# Nanobody mutations against a 4a-hydroxytetrahydrobiopterin dehydratase

The target is 4a-hydroxytetrahydrobiopterin dehydratase from Dothideomycetes.

Target sequence: MQPKIATGEDENKVKSELEELVSSGWQLDKNEVQVAKTYHLASYRNVKFLSLEIMSRSQLKNHHPVLTTTVSSVTVHWTTHNPPGLTEKDTLMAKYCDNVAEIIGTVDPEESKKCGSAQSQI

Starting nanobody binder, numbered sequentially along the chain: QVQLVESGGGLVQAGGSLRLSCAASGYTIDDAPMGWFRQAPGKEREGVAAMLPVHGYTLYADSVKGRFTISRDKGKNTVYLQMDSLKPEDTATYYCAAVDSERGGRLDLHWGQGTQVTVSS

This is the structural model for those sequences.
């Protein structure tokens, strides 16, 4: 894995943080300039809660992701545009996402599609 | 150094109540996501209750809704779990967890050591 780390960063520190993130399910894109992860949630309410916590922290840190939601999932992308590449802002926000998702609770992708026992009775 | 210390566990008869406390030191839990988890022997750890800073939202597992209440006292840097109408199925080690609230570039999830709750029938 050879991430494109932004100019001015401590490259060894950012690489180490990226390795931890990859081990927790984050993926580098094909251009190696951003990381992304998809969380699966038991309900749309939890999709909203996770998204709101991420957006609130992003505003506080003035560092913003691309978020994509479905009825049962949140996909988050982190990169830095100026200077371009991956920075410690990206790795810290990615770790924040993982920690909030653990507090809220995530589910396996198959379970998120069903959301409950009534939907599985076919 | 950051520490979370749970207390308030014990043995209680079914239908009884307990109040768990999680005292934090080494950082402020104000404005941080936090939650209570439990683990029974041979089972995976599961979320029980959470408190989120955005709009003060609270979450509960379906199995505890209406019986358990999460709260916090900002002045004491402490989060609580009030557990009412306890059932034998609530028997577990209970842990609190908190997201570090912007310290030093690390946003670790911090865990306490746990407190045992045993509900006899």

All structures and binding effects here are computational predictions, with no experimental measurement behind them.

## 1. P33G and G105T

Q: Is predicted binding preserved when the binder carries P33G and G105T?

A: No, it is greatly reduced, and the starting design remains the reference, meaning the best design so far. In CDR1, P33 rests against the target's helical V100 and I103, while G105 in CDR3 only grazes target L92. Neither replacement holds a steady contact, and the binder shifts. Losing proline's nonpolar ring and rigidity may matter, but the two mutations cannot be judged separately.

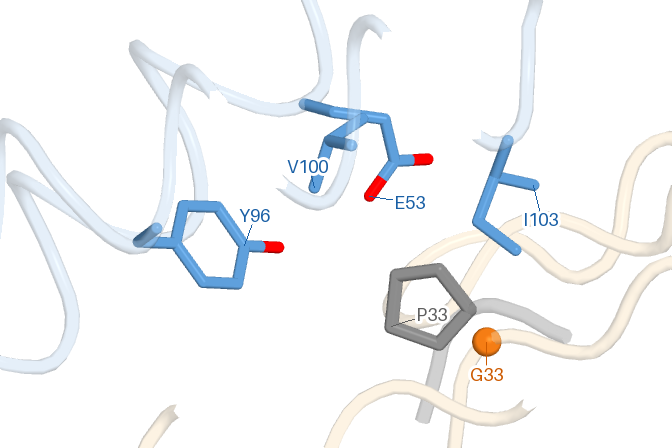
P33G near target E53, Y96, V100 and I103, with the old side chain in gray, the new in orange and target residues in blue. Dashes in these pictures mark polar contacts in a single prediction; some don't hold up in repeat predictions, and the text doesn't count them.

## 2. Y57I

Q: Is the Y57I variant predicted to be a stronger binder than the reference?

A: Yes, stronger, and it becomes the reference. Both tyrosine and isoleucine at this CDR2 position lie against target F49, and binder L107 gains a contact with target L92. A compact aliphatic side chain may fit the phenyl ring better, though the contacts do not settle the reason.

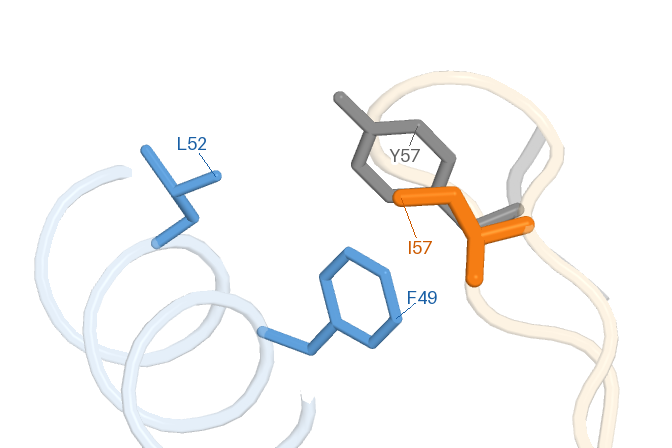
Y57I beside target F49 and L52.

## 3. A50F

Q: Would the A50F variant be preferred over the reference for engaging the target?

A: No, the reference is predicted to bind far better. The methyl group of A50 in CDR2 sits against target I103. With phenylalanine there, the complex cannot be modelled reliably, probably because the ring needs more room than this spot offers.

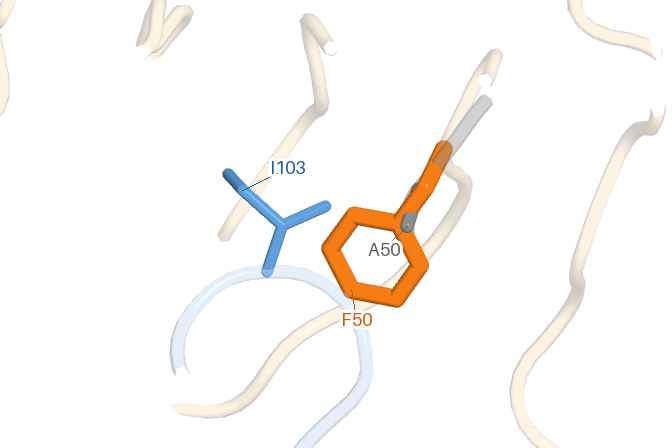
A50F beside target I103.

## 4. L59V and D108W

Q: Is predicted binding preserved in the variant with L59V and D108W?

A: No, it falls sharply. In CDR2, L59 lies against target F49 and I104, whereas the shorter valine meets S120 and I122 at the target's C-terminus. In CDR3, D108 forms a salt bridge with target K95, which tryptophan gives up for contact with target I103.

The binder shifts, also losing the salt bridge from its framework R45 to target E102. Either mutation, or both, could be responsible.

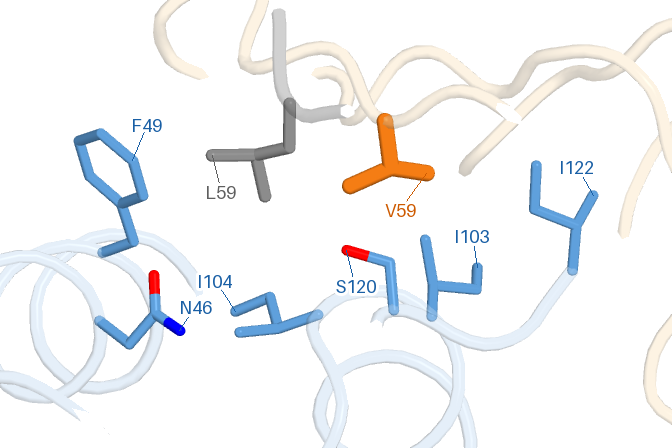
L59V with target F49, I104, S120 and I122.

## 5. L107Y

Q: Is the L107Y variant expected to bind more strongly than the reference?

A: Yes, more strongly, so L107Y joins Y57I in the reference. Leucine and tyrosine at this CDR3 position both touch target R57, L92 and Y96, and both hydrogen-bond to target N99 through the backbone. Binder P33 also gains contact with target V100. Since position 107 keeps the same partners, the benefit may come from a broad ring covering them more fully.

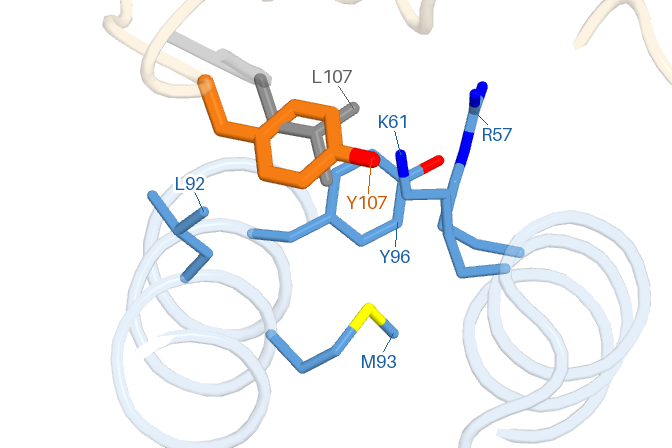
L107Y among target R57, K61, L92, M93 and Y96.

## 6. Y107G

Q: Would the Y107G variant be favored over the reference for engaging the target?

A: No, the reference has better predicted binding. Glycine keeps the backbone hydrogen bond to target N99 but loses the contacts with target R57, L92 and Y96. The neighboring binder R106 also loses its backbone bond to target K95. The side chain at 107 appears to supply packing that the backbone cannot replace.

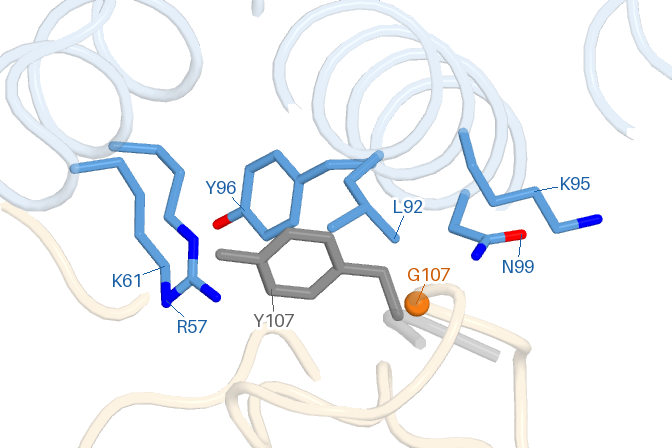
Y107G with target R57, L92, Y96 and N99.

## 7. S101G

Q: Is predicted binding preserved in the S101G variant?

A: Yes, essentially preserved, and the reference stays as it is. S101 in CDR3 only brushes target R57, and glycine has no lasting contact. Binder E102 picks up a salt bridge to target K61 without a net benefit. Serine seems to contribute little here.

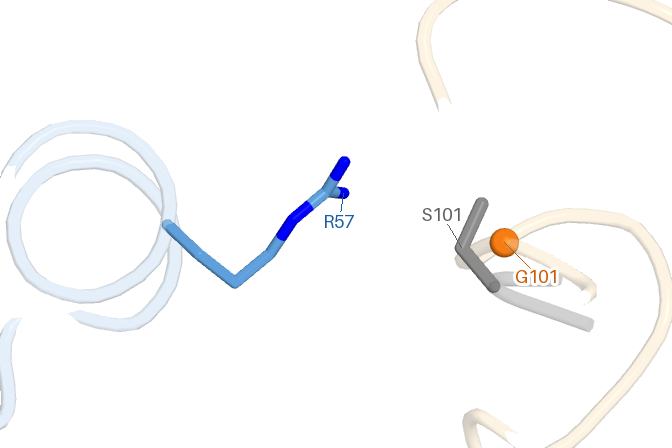
S101G near target R57.

## 8. Y107F

Q: Is the Y107F variant a stronger predicted binder than the reference?

A: No, it is about equivalent, so tyrosine stays. Phenylalanine keeps the contacts with target R57, L92 and Y96 and the backbone bond to target N99, and also touches target K61. The hydroxyl looks dispensable. Together with the leucine and glycine results, this points to the aromatic ring as the useful feature.

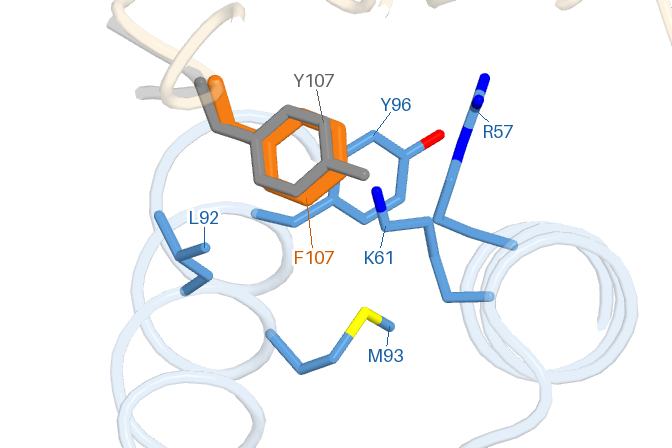
Y107F among target R57, K61, L92 and Y96.

## 9. E102N

Q: Would the binder's E102N variant be preferred over the reference?

A: No; neither is predicted to bind better, and glutamate stays. This CDR3 residue forms salt bridges with target R57 and K61 in the starting design, but has no steady partner in the current reference. Asparagine finds none either, which may explain why removing the charge matters so little. Binder R106 loses its backbone bond to target K95 at no evident cost.

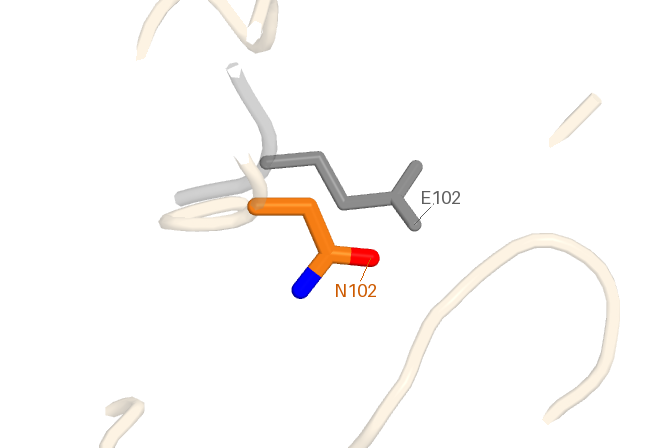
Binder mutation E102N, with no target residue close enough to be drawn.

## 10. P33L

Q: Does the P33L variant preserve predicted binding?

A: No, it is reduced. In the reference, P33 touches target Y96, V100 and I103, and leucine keeps only the last two. The salt bridge from binder R45 to target E102 disappears, as does the contact from binder L59 to target I122. Being nonpolar is apparently not enough here: proline's compact shape or its restraint on CDR1 may help seat the binder.

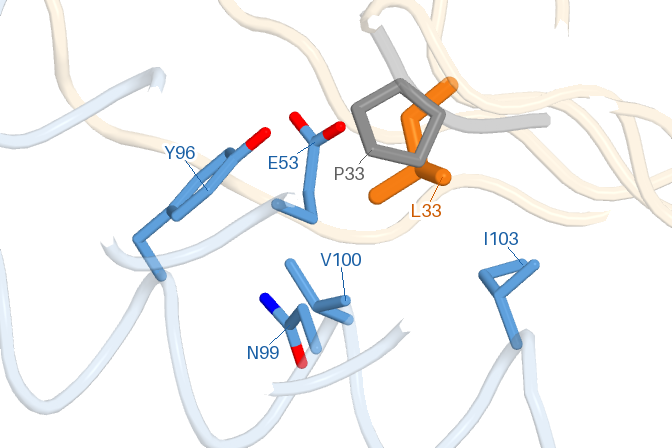
P33L near target Y96, V100 and I103.

## 11. P33K and M34W

Q: Is the variant with P33K and M34W predicted to bind more strongly than the reference?

A: No, more weakly. Lysine trades proline's contacts with target Y96, V100 and I103 for a salt bridge to target E53, which also brings it near the like charge of target R57. Next door in CDR1, methionine and tryptophan both only skim target I103. The loss fits a preference for proline at 33, although the bulky tryptophan could contribute.

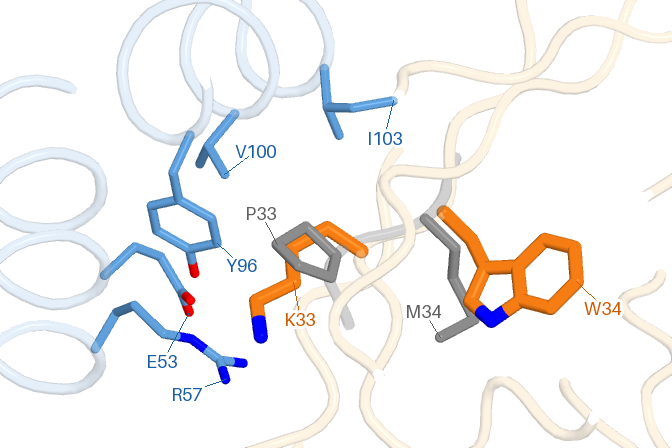
P33K and M34W with target E53, R57, Y96, V100 and I103.

## 12. S101Y and R106V

Q: Would the variant with S101Y and R106V be preferred over the reference?

A: No, the reference is expected to bind better. Tyrosine at 101 lies against target R57 and L60, where serine hardly makes contact. R106, also in CDR3, has a salt bridge to target E17 and a backbone bond to target K95, though it sits near the like charge of target K13. Valine holds no steady contact.

Binder P33 also loses touch with target Y96 and V100. The cost cannot be assigned to one mutation.

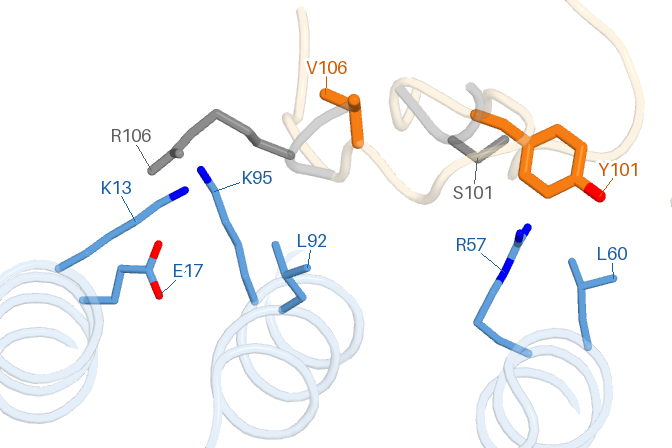
S101Y and R106V with target K13, E17, R57, L60 and K95.

## 13. V99I and S101I

Q: Is predicted binding preserved with V99I and S101I?

A: Preserved and improved, so both mutations enter the reference. V99 in CDR3 touches target Y96 and N99, and isoleucine, one carbon larger, also reaches V100 and I103 on the same helix. I101 rests against target R57, probably using the nonpolar part of that long side chain.

Binder H55 in CDR2 gains a hydrogen bond to target E53, while binder P33 loses contact with target Y96 and V100. Fuller nonpolar packing is a plausible reason for the gain, which belongs to the pair.

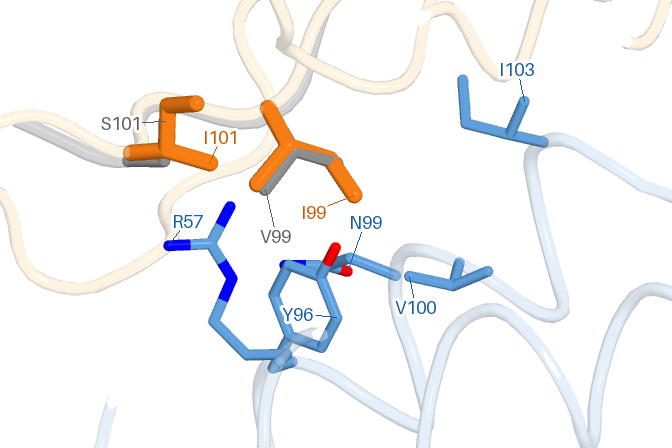
V99I and S101I against target R57, Y96, N99, V100 and I103.

## 14. R106S and L109R

Q: Is the variant with R106S and L109R a stronger predicted binder than the reference?

A: No, it is far weaker. Serine at 106 keeps the backbone bond to target K95 but loses arginine's salt bridges to target E17 and E88 and its contact with target L92. L109 in CDR3 lies against target N99, E102 and I103. Arginine there hydrogen-bonds to N99 and pairs with E102, but no longer touches I103.

Binder R45 loses its own salt bridge to target E102, and binder H55 lets go of target E53. The new arginine may simply displace an existing charge pair while sacrificing nonpolar contact, though this variant does not isolate it.

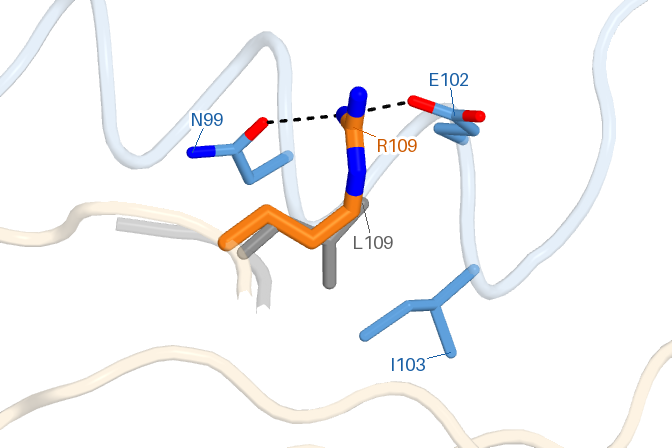
L109R beside target N99, E102 and I103.

## 15. L52I and L109V

Q: Would the variant with binder mutations L52I and L109V be favored over the reference?

A: No, the reference is modelled as binding better. Binder L52 in CDR2 touches target I104, and isoleucine keeps that contact while adding target E53. Valine at 109 touches only target N99, losing target E102 and I103. Its shorter reach is a likely cause, but an effect of L52I cannot be excluded.

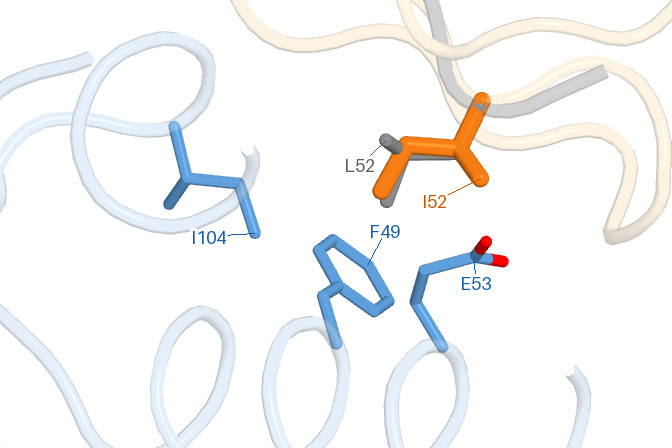
Binder mutation L52I near target F49, E53 and I104.

## 16. G35V and R106H

Q: Is predicted binding preserved in the variant with G35V and R106H?

A: No, it is greatly reduced. In the reference, G35 in CDR1 sits at the edge of contact with target I103, and R106 pairs with target E17 and E88. The variant has no reliably modelled position on the target, so its contacts are unknown. A branched valine could crowd I103 or disturb the nanobody's fold, but histidine's share is unresolved.

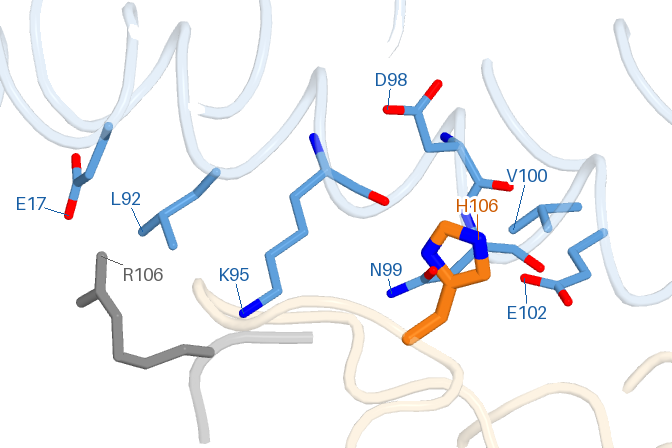
R106H, with the variant laid onto the reference's pose, near target E17, L92, K95 and N99.

## 17. I101E

Q: Is the I101E variant expected to be a stronger binder than the reference?

A: No, weaker. Glutamate replaces isoleucine's packing against target R57 with a salt bridge to it. Meanwhile binder H55 loses its hydrogen bond to target E53, and binder R106 loses contact with target L92. The charge pair may not repay the cost of taking water away from two charged groups, or make up for the contacts lost elsewhere.

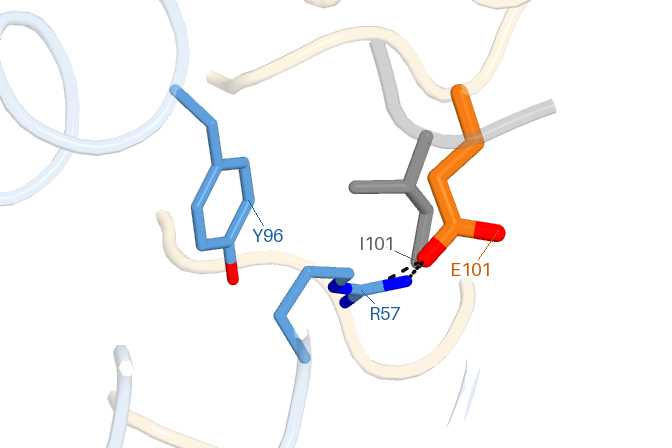
I101E near target R57 and Y96.

## 18. R106N

Q: Would the R106N variant be preferred over the reference for engaging the target?

A: No; neither is predicted to bind better, and arginine stays. Asparagine keeps only the backbone bond to target K95. It gives up the salt bridges to target E17 and E88 and the contact with target L92, but also avoids the like charge of target K13.

Arginine's side chain therefore seems to offer little net benefit. This casts suspicion on the partner mutations in variants 12, 14 and 16, although valine, serine and histidine at 106 are never tested alone.

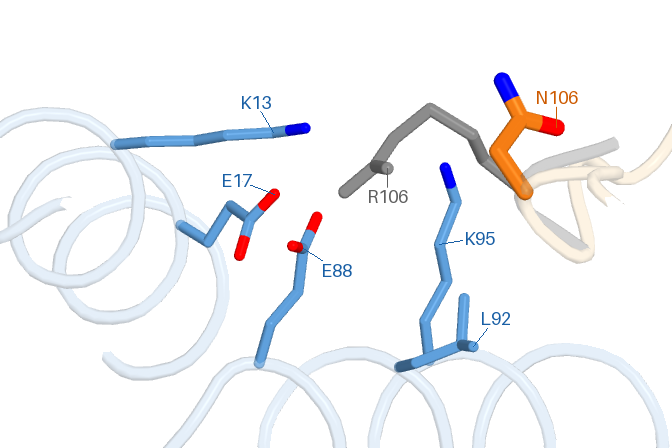
R106N with target K13, E17, E88, L92 and K95.

## The resulting design

The best design overall is variant 13, which carries Y57I, V99I, S101I and L107Y. Its predicted binding is far better than that of the starting design, and its interface is modelled with confidence.

Final binder sequence: QVQLVESGGGLVQAGGSLRLSCAASGYTIDDAPMGWFRQAPGKEREGVAAMLPVHGITLYADSVKGRFTISRDKGKNTVYLQMDSLKPEDTATYYCAAIDIERGGRYDLHWGQGTQVTVSS

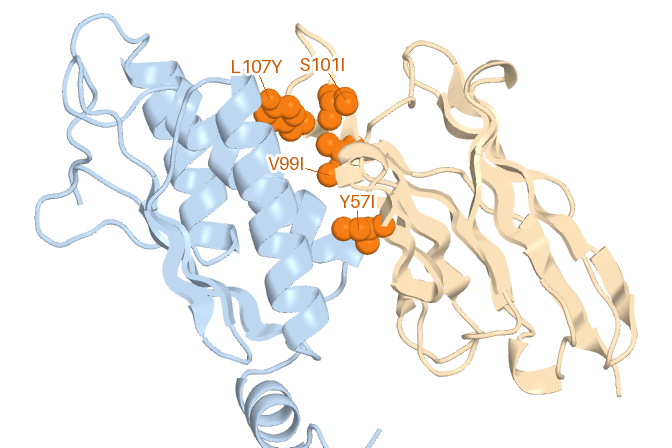
The final complex, with the target in pale blue, the binder in pale orange and the side chains that differ from the start as orange spheres.

## What this target wants from a binder

The predictions favor closely fitted nonpolar side chains against the target's helices. In CDR3, they favor tyrosine or phenylalanine at 107, covering target R57, L92 and Y96. Isoleucines at 99 and 101 are favored as a pair, the first spanning target Y96, N99, V100 and I103 and the second meeting target R57. Leucine at 109, which reaches target I103, appears worth keeping.

In CDR2, the favored design places I57 and L59 against target F49, with binder L52 and L59 against target I104. The predictions also favor proline at 33 and a small alanine at 50, and less certainly glycine at 35.

Polar contacts accompany this packing: binder R45 with target E102, binder H55 with target E53, and binder D108 with target K95. None is tested by a single mutation of its own. Binder positions 102 and 106 each accept asparagine with little predicted change.

The predictions argue against adding bulk at 50, removing the ring at 107, or trading nonpolar contact for a charge pair. Each variant that introduces a charged side chain, at 33, 101 or 109, forms a new salt bridge yet has weaker predicted binding, although only I101E shows this on its own.